Target, dihydrofolate reductase from Magnetospirillum molischianum: MRLNIIVAASQNGVIGYRGVMPWHIPDDLRHFKATTMGHPVIMGRKTWESIGEQFGQKTWERLGKQLPGRLNIVLTSAKVGMEVGSPFLVNSLERALVWAEAAGTGEAFIIGGAAIYELAMPLVERIYLTEVHRNVVGDAYFPNIDRTAWREVSREDRETHSFVVFDRAIVHA

Starting minibinder: MDEDLLEEMEIAKKFRKLVEEALDSSEEESEKKIEEFAKKNNVDPEDMRGKWPYYEFYIKRKRKR

Computed backbone of the complex, before any changes:
Amino acid sequence: MRLNIIVAASQNGVIGYRGVMPWHIPDDLRHFKATTMGHPVIMGRKTWESIGEQFGQKTWERLGKQLPGRLNIVLTSAKVGMEVGSPFLVNSLERALVWAEAAGTGEAFIIGGAAIYELAMPLVERIYLTEVHRNVVGDAYFPNIDRTAWREVSREDRETHSFVVFDRAIVHA
Amino acid sequence: MDEDLLEEMEIAKKFRKLVEEALDSSEEESEKKIEEFAKKNNVDPEDMRGKWPYYEFYIKRKRKR
């Protein structure tokens, strides 16, 4: 199974501020959906809550409190105060990957937040980055992509953002 | 590898096989299989029930190829 990151970050590396993404780019929302559709998505509890807030309570409940068409796997150390059975709760990345692999789609996507990106980075083979073309104030960051370890394989420029894909560099033994 | 992780890997594989074998089952038949699977493997039936529609959807997409 290929493990991917998908992330939108500003020029100064911001991915969030006070629990929300500090921009609204409909083209990126469509890109996110198109890229992740039909594959498991893995996220932290705070990211799951933030997605629900963006949809609003009525819509989120109608969706089953999950992104549609994708197995939603939420990493949390606490089961108290969360609903059982939707989304799927696990207490480790390794357990998340067991169930993502069993889904048999060949790929899974880490969709945030900052702590989950950092935890997963050693295992990730591809990064789908949306570069947002401005500096913003934030409190959550995506780490700089080490260009000795990652090779840019695709770039699609838009007016306010670019869609960029990185593959982990192959090391010949 | 952690023994608990290895056991969970085997349960996940069995669950996928169950869903694959039960693709055309009625809702009532699927529920019965979920309850039996959960009991046999000492897992939460609500967790299995939550995953069932997604595994079913993914397996059906793969068969269309």

All structures and outcomes below were computationally predicted, and none has been tested experimentally.

Due to D47→L, K51→A and Y55→F in binder helix 3, the predicted interaction was greatly reinforced, and this mutant became the reference. D47 had no stable contact, whereas L47 packed against target strand residues F88 and L89. A51 kept target F88 but gave up W99, and F55 stayed on target A102 and A103 without the tyrosine's hydrogen bond to the W99 backbone. Binder M48 also reached target F88, and binder D44 formed a salt bridge with target K79. Removing charges beside a hydrophobic patch plausibly helped, although no substitution was tested alone.

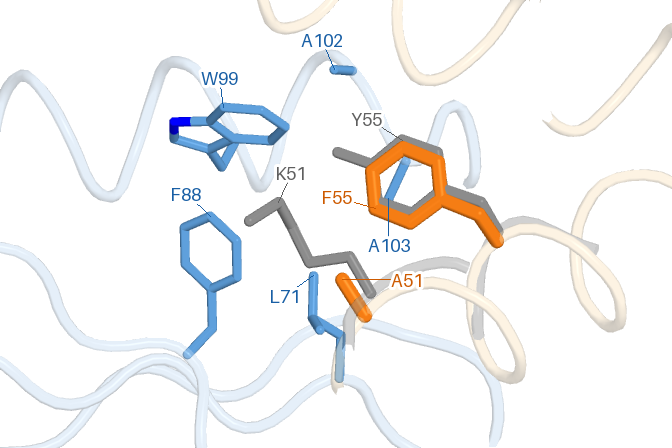
Y55→F and K51→A beside target F88, W99, A102 and A103, with old side chains gray, new ones orange and target residues blue. Only one of the repeated predictions is pictured each time, with dashes for its possible hydrogen bonds; the description keeps to bonds found in a majority of the models.

Versus the reference, the L5→I/A12→L mutant was predicted to be a much weaker binder. In binder helix 1, L5 had rested on target helix residues E94, R95 and V98, and A12 on W99. The mutant could not be placed reliably, perhaps because a β-branched side chain at 5 or a larger one at 12 spoiled the fit.

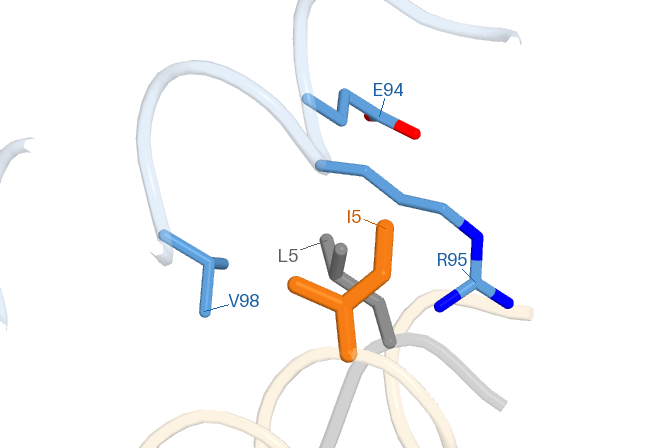
L5→I with target E94, R95 and V98.

With Y54→F and R61→W present, the binder's hold on the target was predicted to loosen. W61 packed on target M37, G38 and G69, where arginine had only grazed the first two. The binder shifted, however: residue 54 left target G69, R70 and L71 for P87 and F88, and helix 1 lost packing on target R95 and W99. The bulky indole may have displaced it.

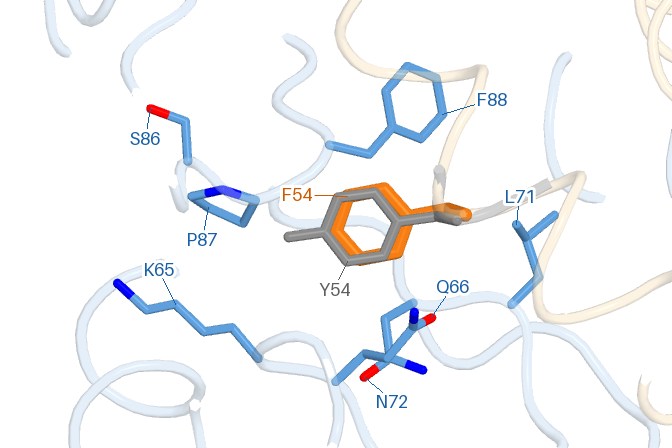
Y54→F near target Q66, L71, P87 and F88, with the old binder superposed on the new pose.

The modelled interaction between the target and the G50→T/Y54→F mutant benefited, making this the new reference. Glycine had made no lasting contact, but T50 hydrogen-bonded to the target S86 backbone and packed on P87 and F88. F54 this time kept the tyrosine's contacts with target Q66, G69, R70 and L71. The added threonine contacts probably outweighed the loss of the salt bridge between binder D44 and target K79.

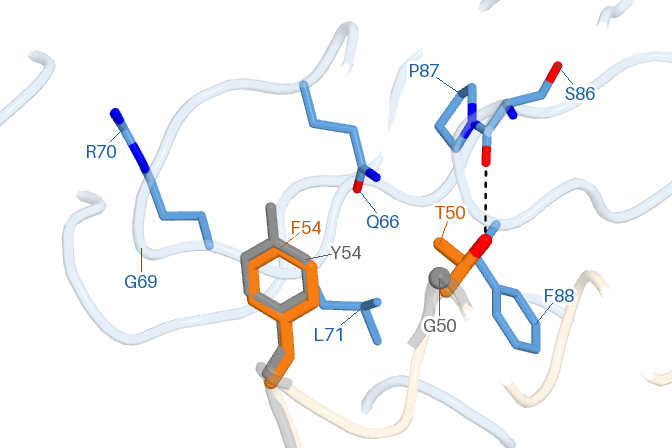
G50→T and Y54→F with target Q66, R70, L71, S86, P87 and F88.

In silico, M9→E, R16→N and F55→R sharply lowered affinity, and no dependable pose emerged. Binder M9 had packed on target V98, R16 had hydrogen-bonded to the backbone of A102 and A103, and F55 had covered those alanines. Charges on these nonpolar surfaces were probably costly, and asparagine may have been too short to replace arginine.

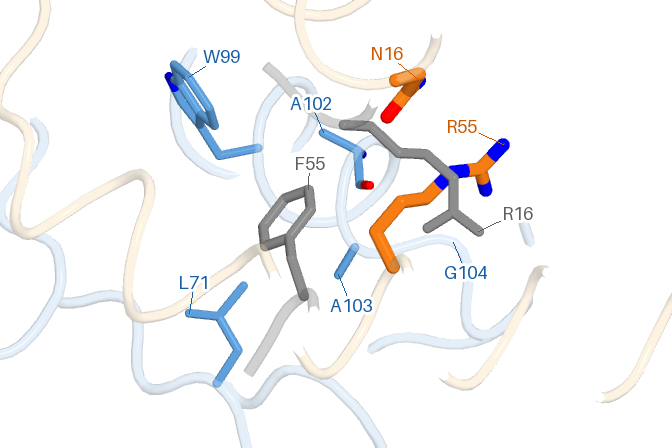
F55→R and R16→N with target W99, A102, A103 and G104.

Owing to E8→D, M9→A and A51→G, the computed interaction was severely undermined, leaving the binding mode uncertain. Binder E8 had formed a salt bridge with target R95 and a hydrogen bond to W99, while M9 and A51 had touched target V98 and F88, respectively. Each substitution shortened a contacting residue, and glycine may also have destabilized helix 3.

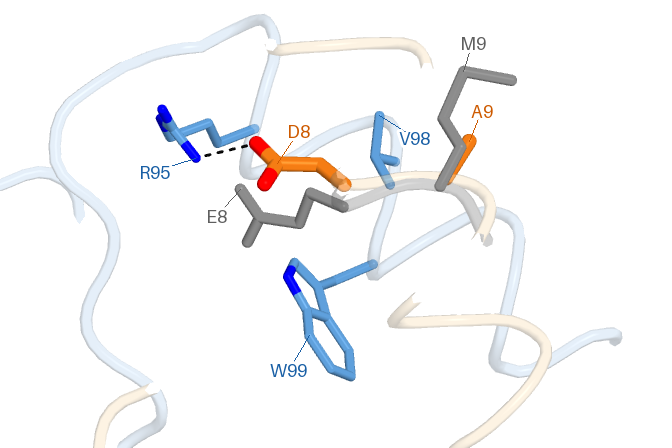
E8→D and M9→A with target R95, V98 and W99.

Compared with the reference, the F55→T/R61→F mutant was expected to bind far more weakly, and its position on the target was unresolved. Binder R61 had merely brushed target G38, so the likelier cause was the loss of the F55 ring from target A102 and A103.

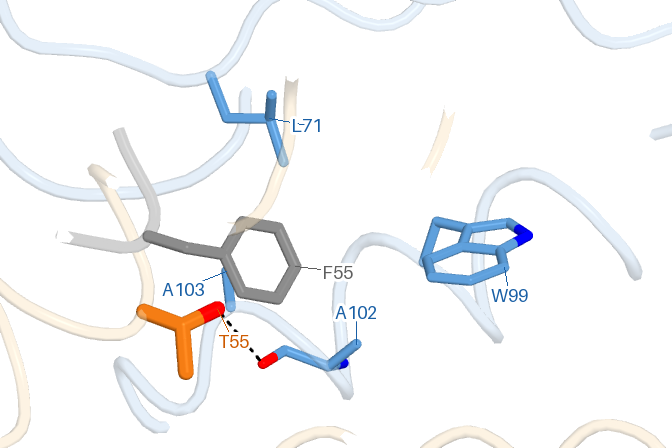
F55→T with target L71, W99, A102 and A103.

When L5→V and F55→W were present, the modelled hold loosened greatly, with no credible complex. Valine may have fallen short of the leucine's contacts on target E94, R95 and V98, and tryptophan may have been too large for the space over A102 and A103.

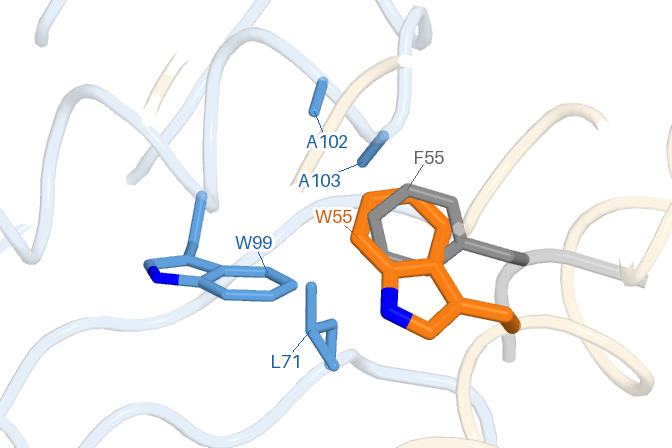
F55→W with target L71, W99, A102 and A103.

The predicted interaction between the target and the A12→I/F55→Y mutant suffered badly, and docking was uncertain. Tyrosine at 55 had been accommodated in the starting design, so suspicion fell more on position 12. Isoleucine, like leucine earlier, may have crowded target W99.

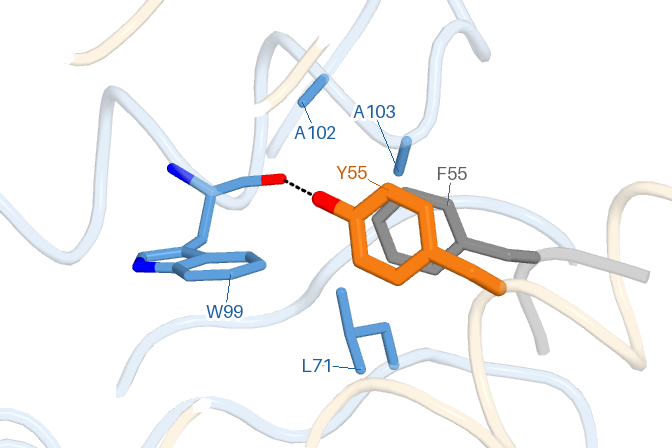
F55→Y with target L71, W99, A102 and A103.

In silico, E8→D, R16→W and R61→Y reduced affinity steeply and gave no trustworthy pose. Aspartate had less reach toward target R95 and W99, and tryptophan probably could not reproduce the hydrogen bonds from binder R16 to the target A102 and A103 backbone. The effect of changing the peripheral R61 could not be separated.

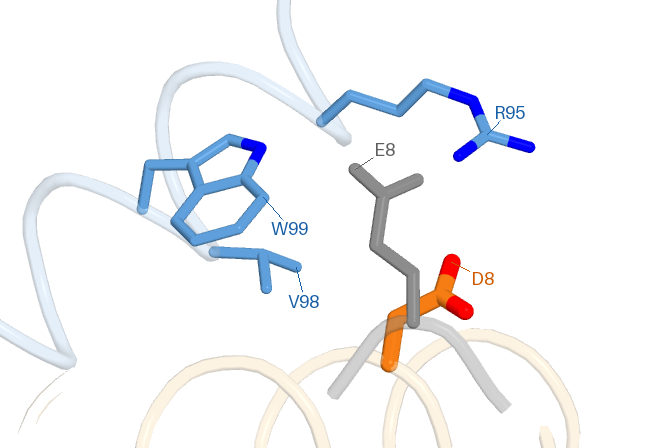
E8→D with target R95, V98 and W99.

Due to F55→Y and Y58→K, the predicted interaction was undermined. Y55 kept target A103 but lost A102. K58 touched only target T105, giving up the tyrosine's packing on G38 and A103 and its hydrogen bond to the L71 backbone. Binder E8 and M9 found new contacts on the target helix, but these apparently did not compensate as binder I11 and F15 left target W99 and M48 left F88.

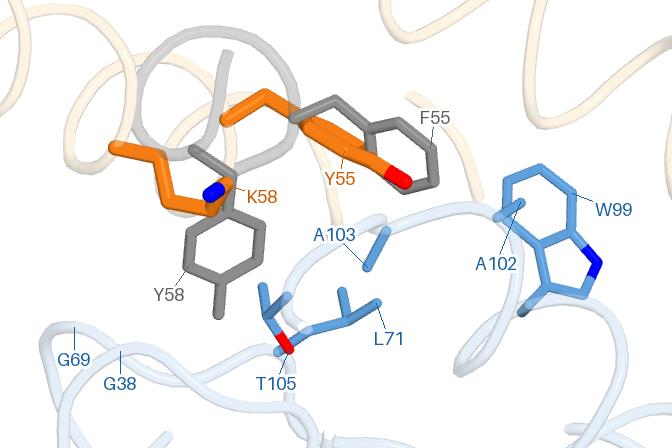
Y58→K and F55→Y with target G38, L71, A102, A103 and T105.

Versus the reference, the L5→I/E8→D/F54→Y mutant was predicted to be the weaker binder. I5 retained target E94 but lost R95 and V98, and D8 kept the salt bridge to target R95 but lost W99. Y54 made the same contacts as phenylalanine, which pointed to helix 1 as the cause, despite a new salt bridge from binder D4 to target R95.

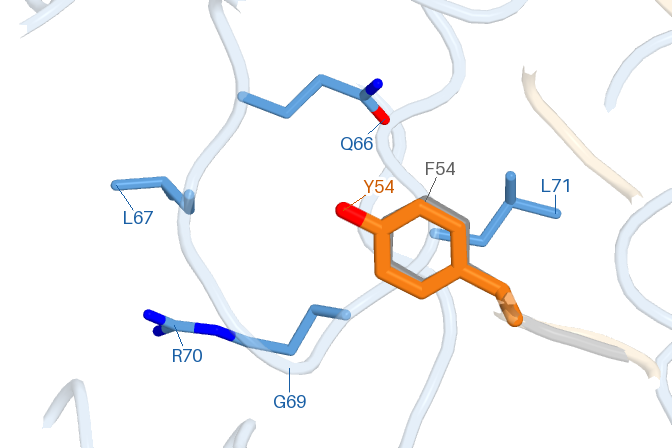
F54→Y with target Q66, G69, R70 and L71.

Given L5→Y and K62→H, the binder's grip was expected to loosen considerably. Y5 packed on target E94 and V98 but not R95, and H62 lost the lysine's marginal contact with target G104. Binder Y58 also lost its hydrogen bond to target L71 and its packing on A103, so the larger ring at 5 may have disturbed the seating of both helices.

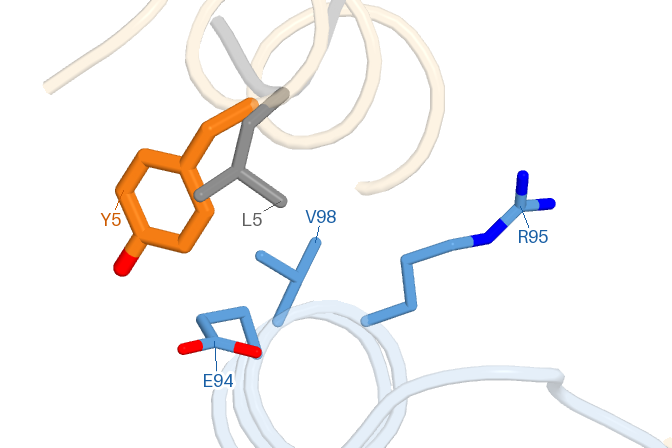
L5→Y with target E94, R95 and V98.

The computed interaction between the target and the R16→K/F55→Y mutant suffered heavily. K16 only skimmed target A102 and G104, without the arginine's backbone hydrogen bonds to A102 and A103. Y55 kept its packing and added hydrogen bonds to the target W99 and A103 backbone. This suggested that the guanidinium group at the end of the target helix mattered more than positive charge alone, although a cost from the tyrosine hydroxyl remained possible.

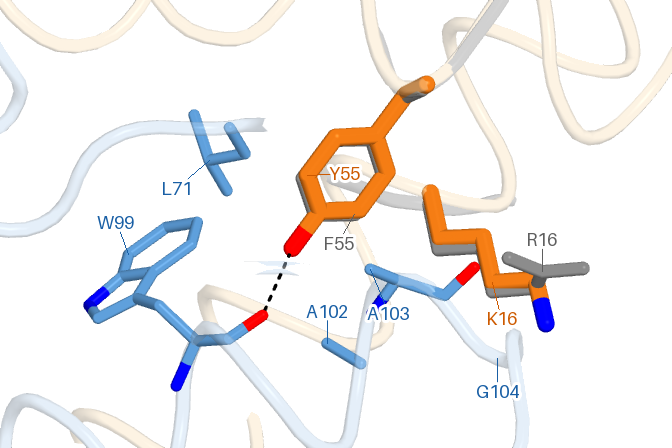
F55→Y and R16→K with target W99, A102, A103 and G104.

In silico, E8→D and F15→L lowered affinity markedly. D8 retained its polar contacts with target R95 and W99 but stopped packing on R95, and L15 scarcely reached W99, on which phenylalanine had rested. Binder D4 gained a salt bridge with target R95, but binder M48 left W99 and T50 lost S86 and P87. Thinner packing around the target tryptophan may thus have unsettled helix 3 too.

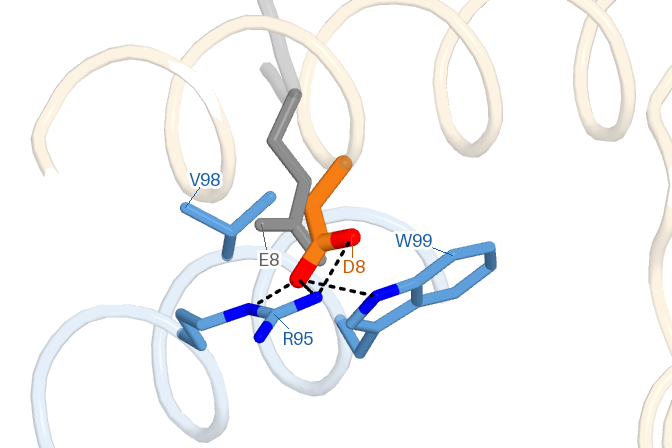
E8→D with target R95, V98 and W99.

As a result of E46→N and Y58→Q, the predicted interaction was reinforced, and both were carried into the reference. N46 packed on target loop residue V84, replacing a hydrogen bond to the G85 backbone. Q58 stayed on target T105, lost its packing on A103, and hydrogen-bonded to the backbone of G38 instead of L71. Binder F54 left target Q66 and gained G38, H39 and P40, possibly using room vacated by the tyrosine ring.

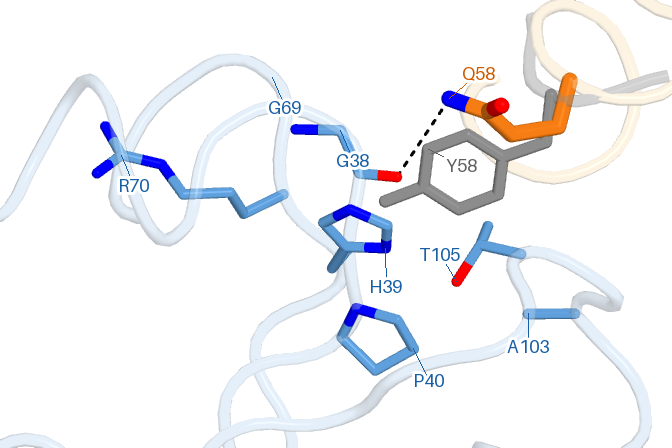
Y58→Q with target G38, H39, P40, A103 and T105.

Against the new reference, the D4→E/M48→L mutant was predicted to be about as good a binder and was not adopted. E4 formed a salt bridge with target R95, which aspartate had hardly touched, while L48 lost target F88 and only grazed W99. The two effects may have cancelled, or both may have been small.

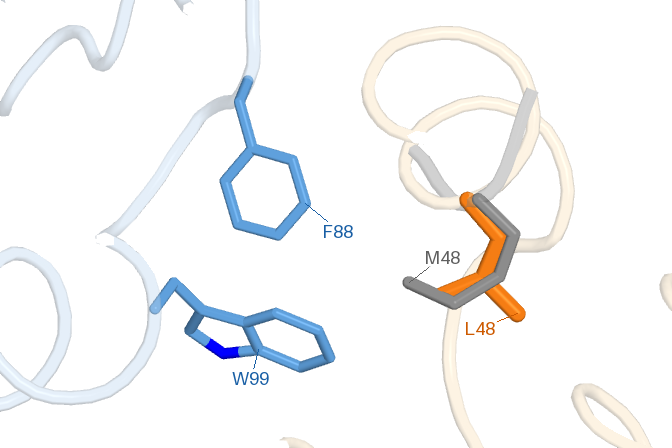
M48→L with target F88 and W99.

With A22→S and M48→L present, the modelled hold stayed about the same, and the reference was retained. Binder residue 22 made no persistent contact in either form. L48 packed on target W99 but not F88, suggesting that methionine's extra reach was dispensable.

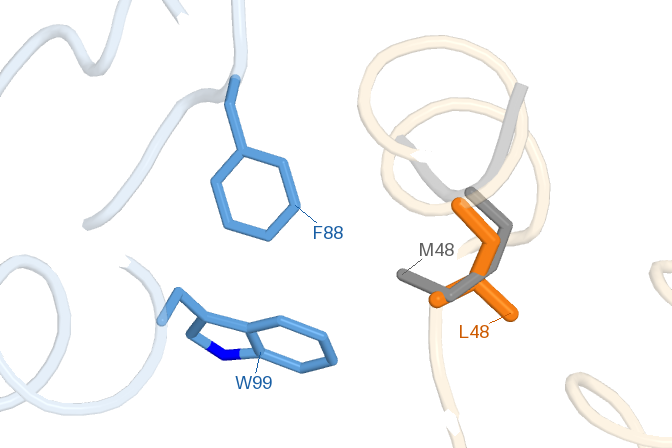
M48→L beside target F88 and W99.

The predicted interaction between the target and the E8→D/V43→F mutant suffered. F43, in a binder loop, reached target W99 as valine had not. D8 kept its salt bridge and hydrogen bond but no longer packed on target R95 or W99, and binder M48 lost target F88. The added ring apparently did not offset these losses.

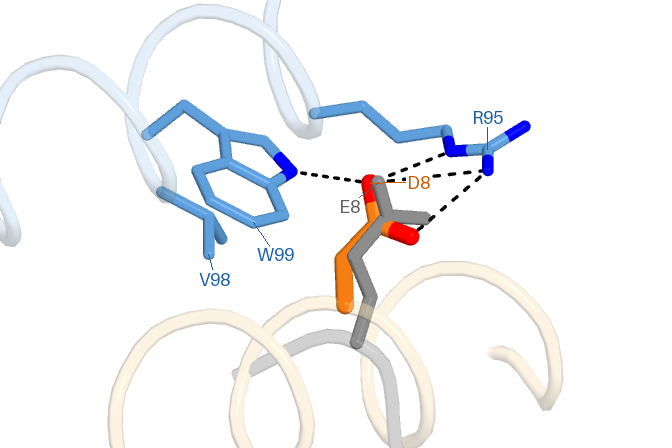
E8→D with target R95, V98 and W99.

The best design combined E46→N, D47→L, G50→T, K51→A, Y54→F, Y55→F and Y58→Q, all in helix 3. It had a confidently modelled interface and was predicted to bind far better than the starting design.

Final sequence: MDEDLLEEMEIAKKFRKLVEEALDSSEEESEKKIEEFAKKNNVDPNLMRTAWPFFEFQIKRKRKR

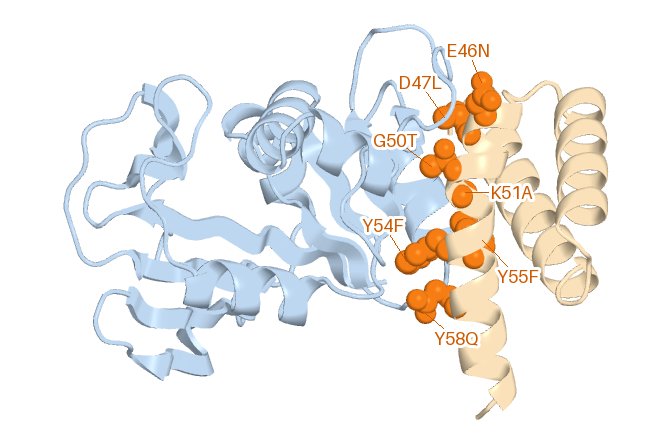
The final complex, with the target pale blue, the binder pale orange and side chains that differ from the start shown as orange spheres.

Overall, the predictions favored a binder that covered the target helix around W99 and the neighboring strand at F88. In binder helix 1, they favored leucine at 5 and methionine at 9 against target V98, glutamate at 8 spanning R95 and W99, a small alanine at 12 and a phenylalanine at 15 on W99, and arginine at 16 bonding to the A102 and A103 backbone. In helix 3, they favored uncharged residues around target F88: leucine at 47, methionine or leucine at 48, threonine at 50 and alanine at 51. Phenylalanines suited 54, over target L71, and 55, over A102 and A103, while asparagine at 46 and glutamine at 58 suited the flanking loops.

The predictions disfavored mutants that shortened E8, enlarged A12, replaced L5, M9, F15, R16 or F55, or put an aromatic ring at 61. Because substitutions were always made in combination, these preferences for individual positions remained inferences.